# Refining a minibinder against a YbjN domain protein

## The starting design

The starting design is a 92-residue minibinder that lays its first helix across the strands of its target, a YbjN domain-containing protein from Brevibacterium. All structures and binding outcomes here are computed predictions, not measurements.

Target: MARFKKKPEAPAEVTLERIAQSLQSKDINHQLFESEDGHPATLFVPVDDVQITIMLDGGWLWVSGKRFDTPLTQERGPEVLGWLNSFMSSTRFGTGVVTLDTDTGCYDLHYNAYFPVEEGLHDDQLDEYILAGVNCVLDDVVSFCSHFQIPVTPG

Starting binder: MNYETVLLYENDDFRISARVDEEEKTLKVTWTDKETGKKKTATIKLIPSSDTGKFDNDYVVYKINFAVHLFRQNGGLDFSKFKGENIEVTDE

Predicted complex (target, then binder):
């Protein structure tokens, strides 16, 4: 036992307020959208063309990155799915899904990181999870865009 | 029309697909072993909008992606943790 070491605080409930405080402490711009129709409230974190949404649902912290309005049309489907399968096989963190937007005929990419938080987190753990989730979804969306030569906005 | 079976992930060994059932108000995400044809399905309850009676597409996609996440962690992640909540898992 190390001398003069403070006893660690017990983990506390994870809340959107604590998540917002973590984002604010890192100067990360965000906007709260209130709960609606039984869906959880969300924190919206726009980074260039990647729309990041953070929410708490079912005892999980959800960090979701979305890239839409790609130039990838339906005929590119096998190529897009092939990339996603290969990319996810090479990584264990984060999960991606592509969907075809029927209005535009183009693919959207959704990349998400999930963290179990039912037992609560210390502040340092929460900060680490948020940063890991945000960086994961950003890096993975950028990798998608780079592979398919989709323009990357300044960031 | 978003209700047909959608292929989400496929490699040489398995595929993952999803389907929304509007009458049951459920999302079914199915893992299929390509060699044996055996299936494991996660059934997730969906909450329609009180204004429109329709599901929020982004929220459905979040749930799809969550089910894929759980399947990818297969062997280490037990869906039974979510029984009695929004997820029921069946083997076929």
């Amino acid at each position: 036992m190390a001398r003069f070491k403070k006893k660690p605080e017990a983990p506390a409930e994870v809340t959107l307020e604590r998540i917002a405080q973590s984002l604010q402490s890192k100067d990360i711009n965000h906007q709260l959208f209130e709960s609606e129709d039984g869906h959880p409230a969300t924190l919206f974190v726009p980074v260039d063309d990647v729309q990041i949404t953070i929410m708490l649902d079912g005892g999980w912290l959800w960090v979701s990155g979305k890239r839409f309005d790609t130039p990838l049309t339906q005929e590119r489907g096998p190529e897009v799915l092939g990339w996603l399968n290969s990319f996810m096989s090479s990584t264990r963190f984060g999960t991606g899904v592509v969907t075809l937007d029927t209005d535009t005929g183009c693919y959207d990419l959704h990349y998400n990181a999930y963290f179990p938080v039912e037992e609560g987190l210390h502040d340092d753990q929460l900060d680490e999870y948020i940063l890991a989730g945000v960086n994961c979804v950003l890096d993975d969306v950028v990798s998608f865009c780079s592979h398919f030569q989709i323009p990357v906005t300044p960031g | 029309m978003n209700y047909e079976t959608v292929l989400l992930y496929e490699n040489d060994d398995f595929r993952i697909s999803a389907r929304v059932d509007e009458e049951e108000k459920t999302l079914k995400v199915t893992w299929t072993d390509k060699e044996t044809g055996k299936k494991k399905t996660a059934t997730i309850k969906l909450i329609p909008s009180s204004d429109t009676g329709k599901f929020d597409n982004d929220y459905v996609v979040y749930k799809i992606n969550f089910a894929v996440h759980l399947f990818r962690q297969n062997g280490g992640l037990d869906f039974s943790k979510f029984k009695g909540e929004n997820i029921e898992v069946t083997d076929e």

Along the binder helix, Tyr62, Asn65, Phe66 and His69 cover a target surface that includes Trp60, Trp62, Thr95 and Tyr114, while binder Arg72 hydrogen-bonds to the target's backbone. On one flank, the binder's first strand meets a target helix around Asn85. Elsewhere, binder loops reach target Asp37, His39 and Trp60.

Each step makes one or more swaps in the parent sequence, the best binder so far.

## Step 1: Ser50Asp + Phe66Ile + Arg72Ser

Binder Ser50 hydrogen-bonds to target Asp37, Phe66 rests against target Trp60, Trp62 and Tyr114, and Arg72 bonds to the backbone of target Met88, Thr91 and Gly94.

Here's the takeaway: predicted binding deteriorates sharply, and the parent sequence stays. The binder has no reliable placement. Losing the aromatic ring or the arginine's bonds could be responsible, as could putting an acid beside target Asp37.

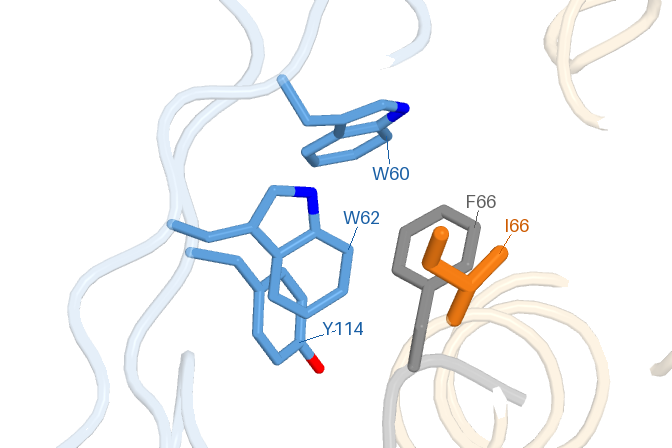
Phe66Ile, with the old side chain in gray, the new one in orange, and target Trp60, Trp62 and Tyr114 in blue. In every panel, a dashed line is a polar contact in that particular model; the text counts only contacts that most of the models share.

## Step 2: Leu7Trp + Tyr59Leu + Phe82Tyr

Binder Leu7 touches target Leu81, and Phe82 touches target Trp60. Binder Tyr59 lies against target His39 and Pro40 and hydrogen-bonds to Asp57.

Here is the call: predicted binding is about flat, so the swaps are dropped. The new Trp7 reaches target Val97, Leu59 keeps the old packing, and Tyr82 takes over bonding to target Asp57. Gains and losses may cancel.

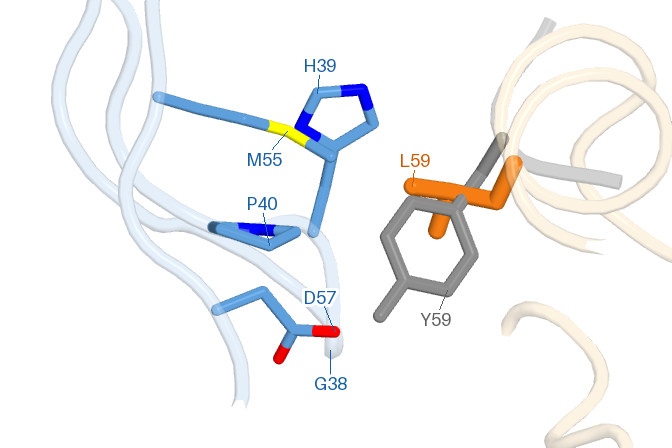
Tyr59Leu beside target His39, Pro40 and Asp57.

## Step 3: Tyr62Glu

Binder Tyr62 sits against target Met55, Trp62 and Ser64 and hydrogen-bonds to Thr53.

The predicted outcome is essentially no change in affinity, and the parent sequence stands. The glutamate forms a salt bridge with target Lys66 and hydrogen bonds with Ser64, His110 and Asn112. Polar contacts apparently make up for the ring's packing.

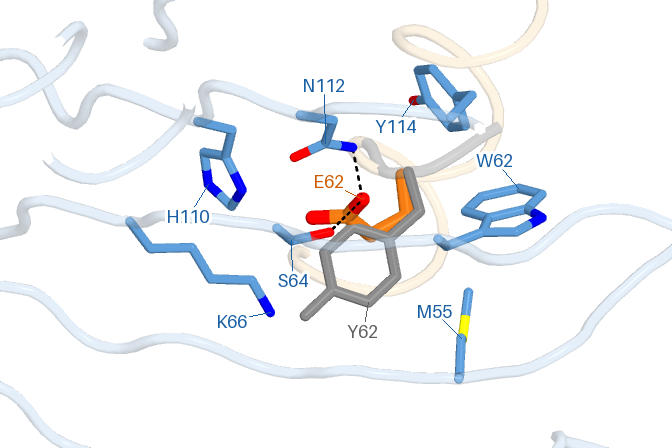
Tyr62Glu among target Trp62, Ser64, Lys66, His110 and Asn112.

## Step 4: Tyr9Lys + Ile64Val + Arg72Met

Binder Tyr9 lies on target Asn85 and Met88 and bonds to Ser89. Binder Ile64 grazes target Val97, while Arg72 bonds to target Thr95 and the nearby backbone.

According to the prediction, these swaps make the binder far worse at holding the target, and they are discarded. No dependable complex emerges. Methionine cannot donate arginine's hydrogen bonds, a plausible cause, though losing the tyrosine may also matter.

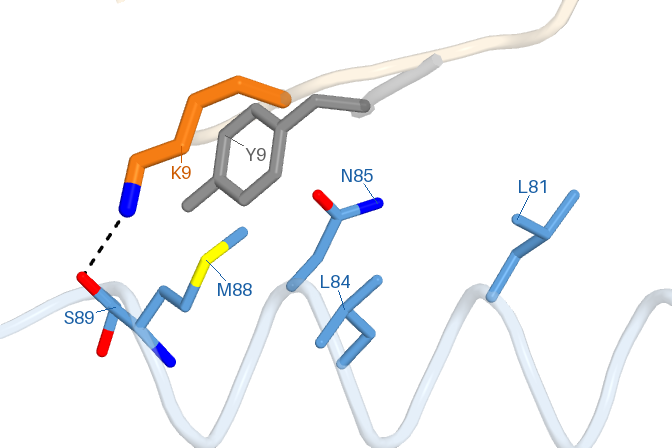
Tyr9Lys beside target Asn85, Met88 and Ser89.

## Step 5: Leu8Phe + Glu10Leu + Arg72Leu

Binder Leu8 only brushes target Leu81, Asn85 and Val97. Binder Glu10 has a backbone hydrogen bond to target Asn85, and Arg72 lies on target Met88 while bonding to the backbone there.

The takeaway is that modelled binding deteriorates greatly, so the parent sequence remains. The binder's position is uncertain. Every Arg72 replacement so far accompanies a large loss, which suggests its hydrogen bonds matter, although none is tested alone.

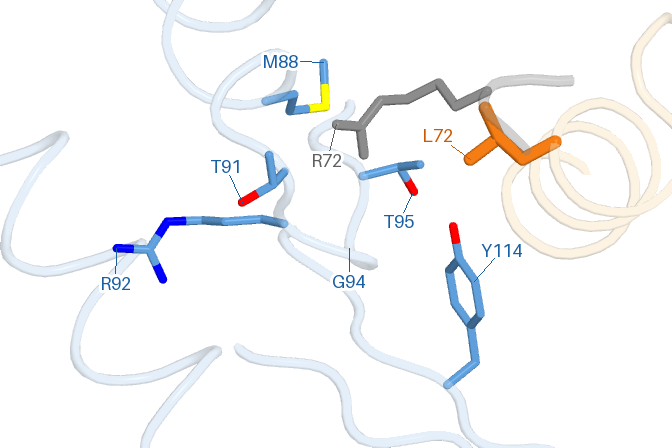
Arg72Leu near target Met88, Thr91, Gly94 and Thr95.

## Step 6: Leu8Val + Tyr62Gln + Asn65Phe

Binder Leu8 is at the interface's edge, and Tyr62 covers target Met55 and Trp62. Binder Asn65 fits against target Thr95, Val97 and Asn112, bonding to the Thr95 backbone.

The call here is that predicted binding is far down, and the swaps are rejected. There is no trustworthy arrangement to inspect. A likely culprit is Asn65Phe, which puts a bulky ring where a small amide made a hydrogen bond.

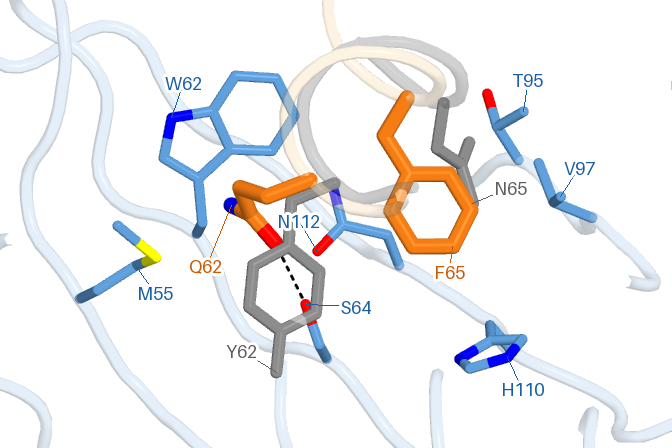
Asn65Phe and Tyr62Gln with target Met55, Trp62, Thr95, Val97 and Asn112.

## Step 7: Asn2Gln + Tyr9Ser + Ser50Asn

Binder Asn2 has no lasting target contact, Tyr9 spans target Asn85, Met88 and Ser89, and Ser50 bonds to target Asp37.

The predicted outcome is a loss of affinity, so the parent sequence is kept. The new Gln2 stays free and Asn50 still bonds to target Asp37, but Ser9 scarcely reaches target Asn85. The missing ring probably explains the loss.

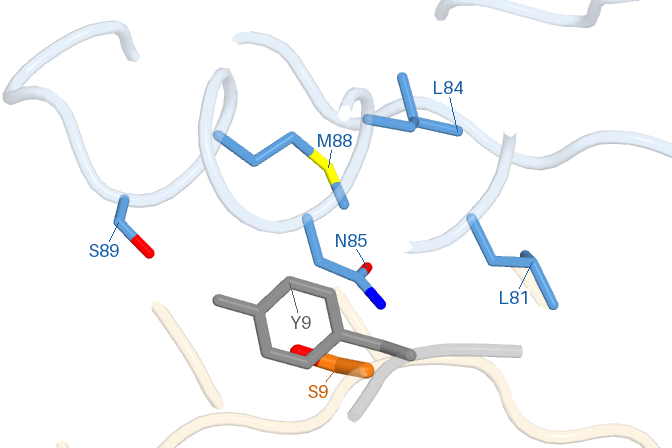
Tyr9Ser facing target Asn85, Met88 and Ser89.

## Step 8: Glu10Met

Glu10, on the binder's first strand, makes a backbone hydrogen bond to target Asn85.

According to the prediction, Glu10Met leaves the binder about as good at holding the target, and it is not adopted. Methionine only skims Asn85. The hydrogen bond disappears at little apparent cost, so it seems dispensable.

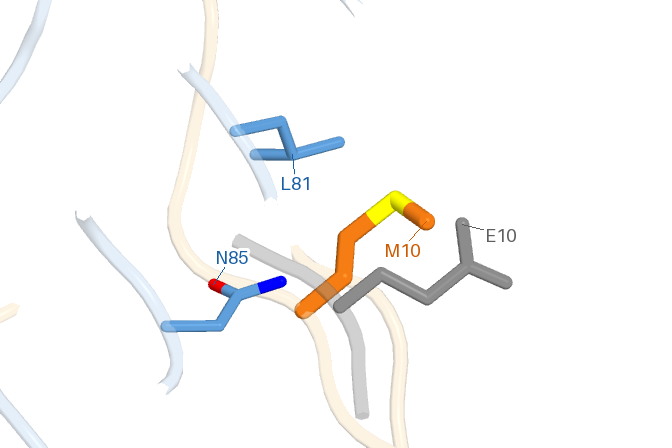
Glu10Met near target Leu81 and Asn85.

## Step 9: His69Leu

His69, on the binder helix, nestles against target Thr95 and Tyr114.

Here's the takeaway for His69Leu: predicted binding deteriorates severely, and histidine stays. The binder no longer docks convincingly, and this time a single swap is responsible. The site may need a flat, polar ring, which branched, nonpolar leucine cannot imitate.

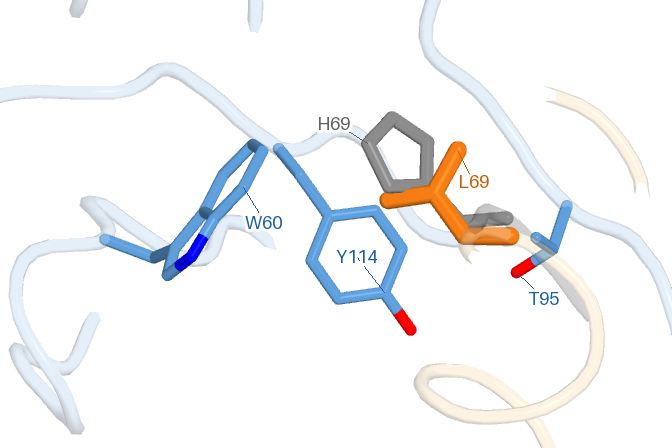
His69Leu with target Trp60, Thr95 and Tyr114.

## Step 10: Tyr62Asp

Binder Tyr62 still bonds to target Thr53 and covers Met55, Trp62 and Ser64.

Here is the call for Tyr62Asp: predicted binding is up, and this becomes the parent sequence. Aspartate forms a salt bridge with target Lys66, which probably helps. Glutamate makes that bridge too, without a gain, so charge is not the whole explanation. The shorter acid may fit better, but the contacts do not settle it.

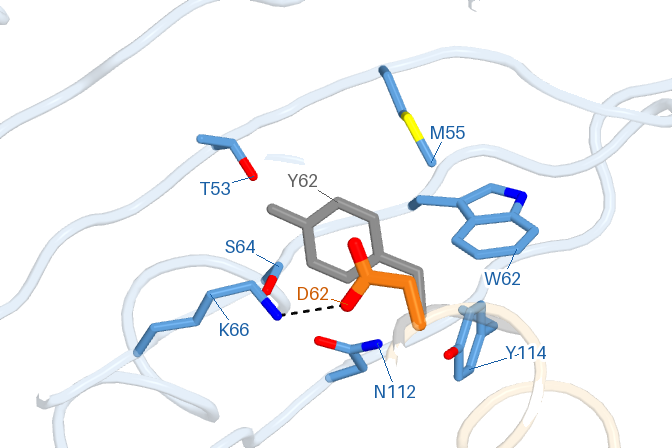
Tyr62Asp among target Thr53, Met55, Trp62, Ser64 and Lys66.

## Step 11: Leu70Glu

Leu70, on the binder helix, makes only glancing contact with target Trp60.

The predicted outcome is a loss of affinity, and the swap is dropped. Glutamate touches Trp60 just as lightly, so the contacts offer no explanation. One possibility is that an unpaired negative charge is costly beside this aromatic surface.

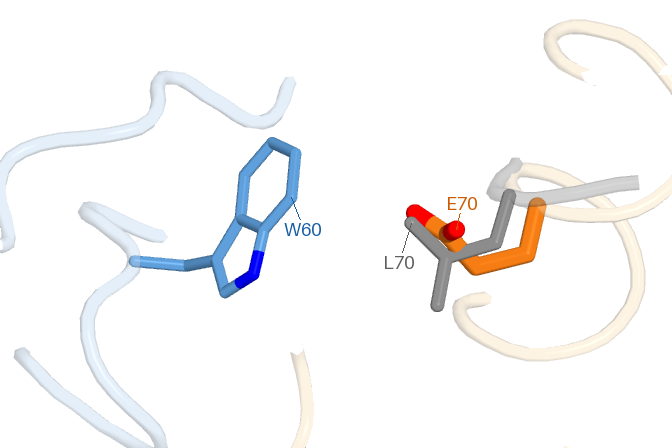
Leu70Glu next to target Trp60.

## Step 12: Tyr9His

Binder Tyr9 leans on target Asn85 and Met88 and hydrogen-bonds to Ser89.

According to the prediction, Tyr9His makes the binder neither clearly better nor worse at holding the target, so tyrosine stays. Histidine keeps the packing and bonds to target Asn85 instead. One polar ring seems able to stand in for another.

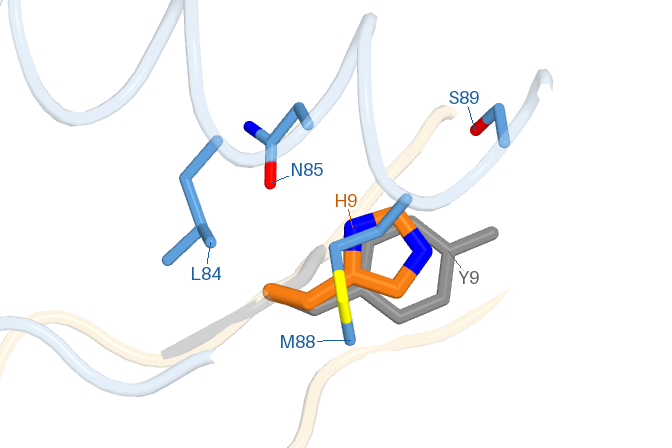
Tyr9His against target Asn85, Met88 and Ser89.

## Step 13: Met1Gly + Tyr9Phe + Glu10Gln

Binder Met1 has no stable partner, Tyr9 engages target Asn85, Met88 and Ser89, and Glu10 has its backbone bond to target Asn85.

The takeaway is that computed binding deteriorates, leaving the parent sequence in place. The new Gly1 remains free, while Phe9 and Gln10 hardly reach target Asn85. Since histidine is tolerated at position 9, the ring may need a hydrogen bond to seat it, though these swaps are not separated.

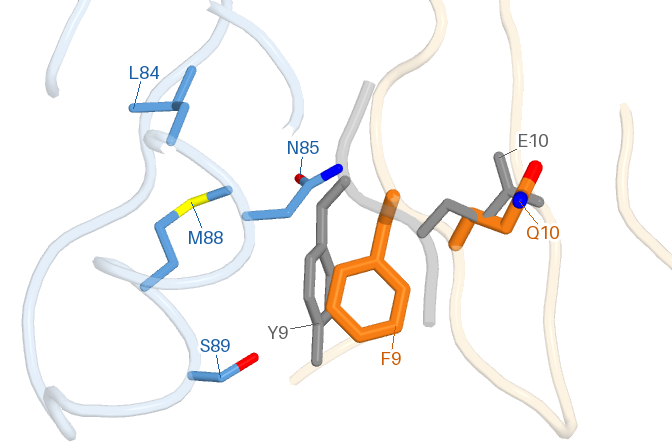
Tyr9Phe and Glu10Gln near target Asn85, Met88 and Ser89.

## Step 14: Leu8Ile + Glu10Leu + Asn65Trp

Binder Leu8 grazes target Leu81 and Val97, and Glu10 bonds to target Asn85. Binder Asn65 sits among target Thr95, Val97 and Asn112, now bonding to the His110 backbone.

The call is that expected binding is far down, and nothing carries forward. No credible bound structure results. As in step 6, a large aromatic replaces Asn65, pointing to crowding there, although both steps also change Leu8.

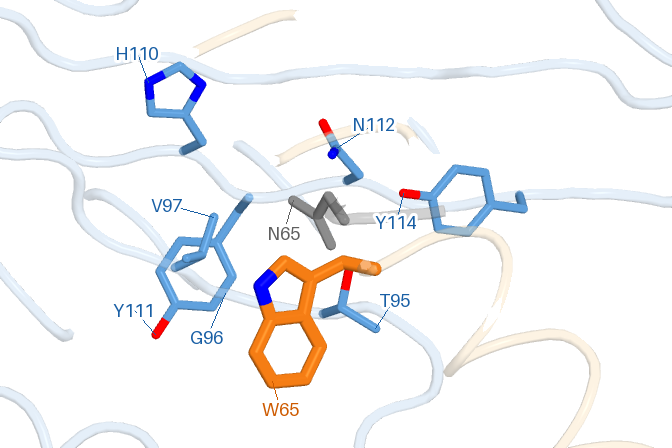
Asn65Trp among target Thr95, Val97, His110, Asn112 and Tyr114.

## Step 15: Val61Ala + Lys63Tyr + Leu70His

On the binder helix, Val61 touches target Thr99 and His110, Lys63 forms a salt bridge with target Asp57, and Leu70 brushes target Trp60.

The predicted outcome is a gain of affinity, and all three swaps enter the parent sequence. Binder Tyr63 hydrogen-bonds to target Asp57 while packing against Met55 and Trp62. Binder His70 settles onto target Trp60, and Ala61 retains target His110. Added ring packing plausibly helps, but no swap can be credited alone.

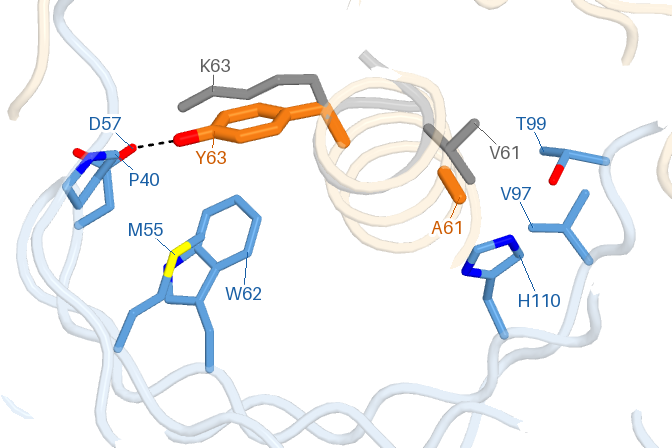
Val61Ala and Lys63Tyr with target Met55, Asp57, Trp62, Thr99 and His110.

## Step 16: Val68Leu + Phe82Tyr + Glu85Lys

Binder Val68 touches target Thr95. In a binder loop, Phe82 now lies against target Asp57 and Gly58, while binder Glu85 makes no persistent contact.

According to the prediction, these swaps make the binder better at holding the target, and they carry forward. The longer Leu68 adds target Met88, Tyr82 meets target Gly58 and Trp60, and binder Lys85 stays free. Binder Ile47 and Asn57 also gain hydrogen bonds to target His39 and Leu100, respectively. Fuller packing may contribute, but the credit belongs to the set, and Phe82Tyr accompanies no gain in step 2.

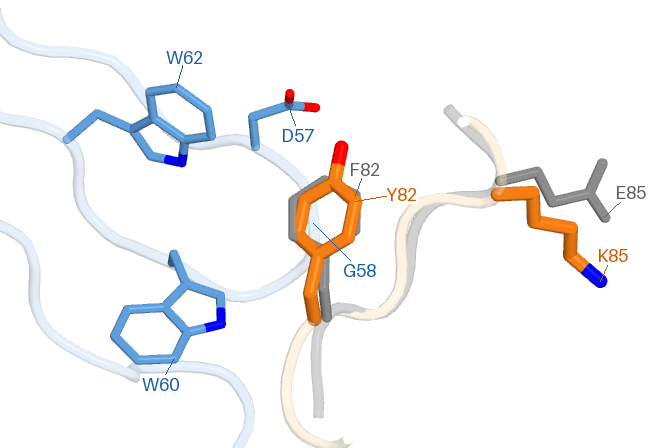
Phe82Tyr and Glu85Lys with target Asp57, Gly58, Trp60 and Trp62.

## Step 17: Tyr82His

Binder Tyr82 rests on target Gly58 and Trp60.

Here's the takeaway for Tyr82His: predicted binding deteriorates, so tyrosine is retained. Histidine keeps target Gly58 but loses Trp60, and binder His69 also loses contact with that tryptophan. The smaller ring probably cannot span this patch.

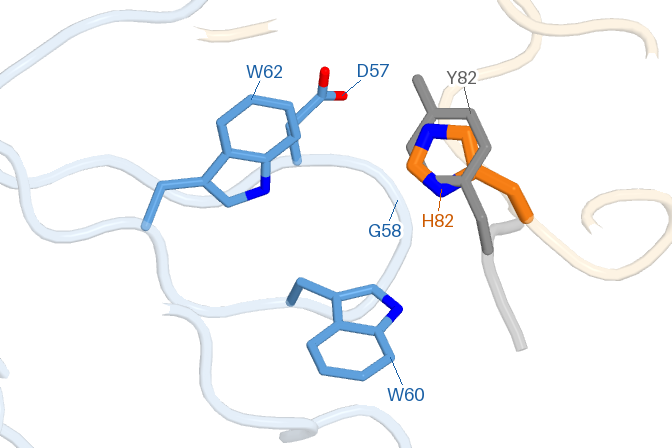
Tyr82His beside target Gly58 and Trp60.

## The resulting design

The best design comes from step 16 and is predicted to bind far better than the start, with a confidently modelled interface. It carries Val61Ala + Tyr62Asp + Lys63Tyr + Val68Leu + Leu70His + Phe82Tyr + Glu85Lys.

Final binder: MNYETVLLYENDDFRISARVDEEEKTLKVTWTDKETGKKKTATIKLIPSSDTGKFDNDYVADYINFALHHFRQNGGLDFSKYKGKNIEVTDE

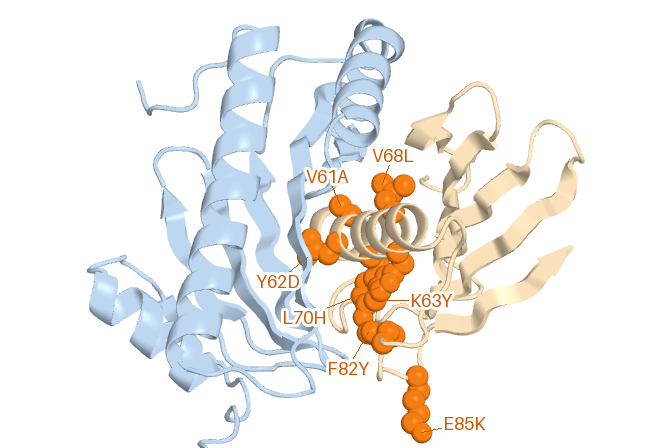
The final complex, with the target in pale blue, the binder in pale orange and the changed side chains as orange spheres.

## What this target wants

The predictions favor a binder helix that combines short polar side chains with aromatic packing. At binder position 62, aspartate does best of the residues tried, pairing with target Lys66. Binder Asn65 and Arg72 supply hydrogen bonds to the target's backbone, while Phe66 and His69 lay rings against target Trp60 and Tyr114. Binder Ala61, Tyr63 and His70 are favored as a group, as are Leu68, Tyr82 and Lys85.

On the binder's flanks, the predictions favor a hydrogen-bonding ring at position 9 and tyrosine over histidine at 82, while position 10 tolerates methionine. They argue directly against leucine at 69 and glutamate at 70. On the less direct evidence of combined swaps, they also favor keeping bulky aromatics out of position 65 and leaving Arg72 in place.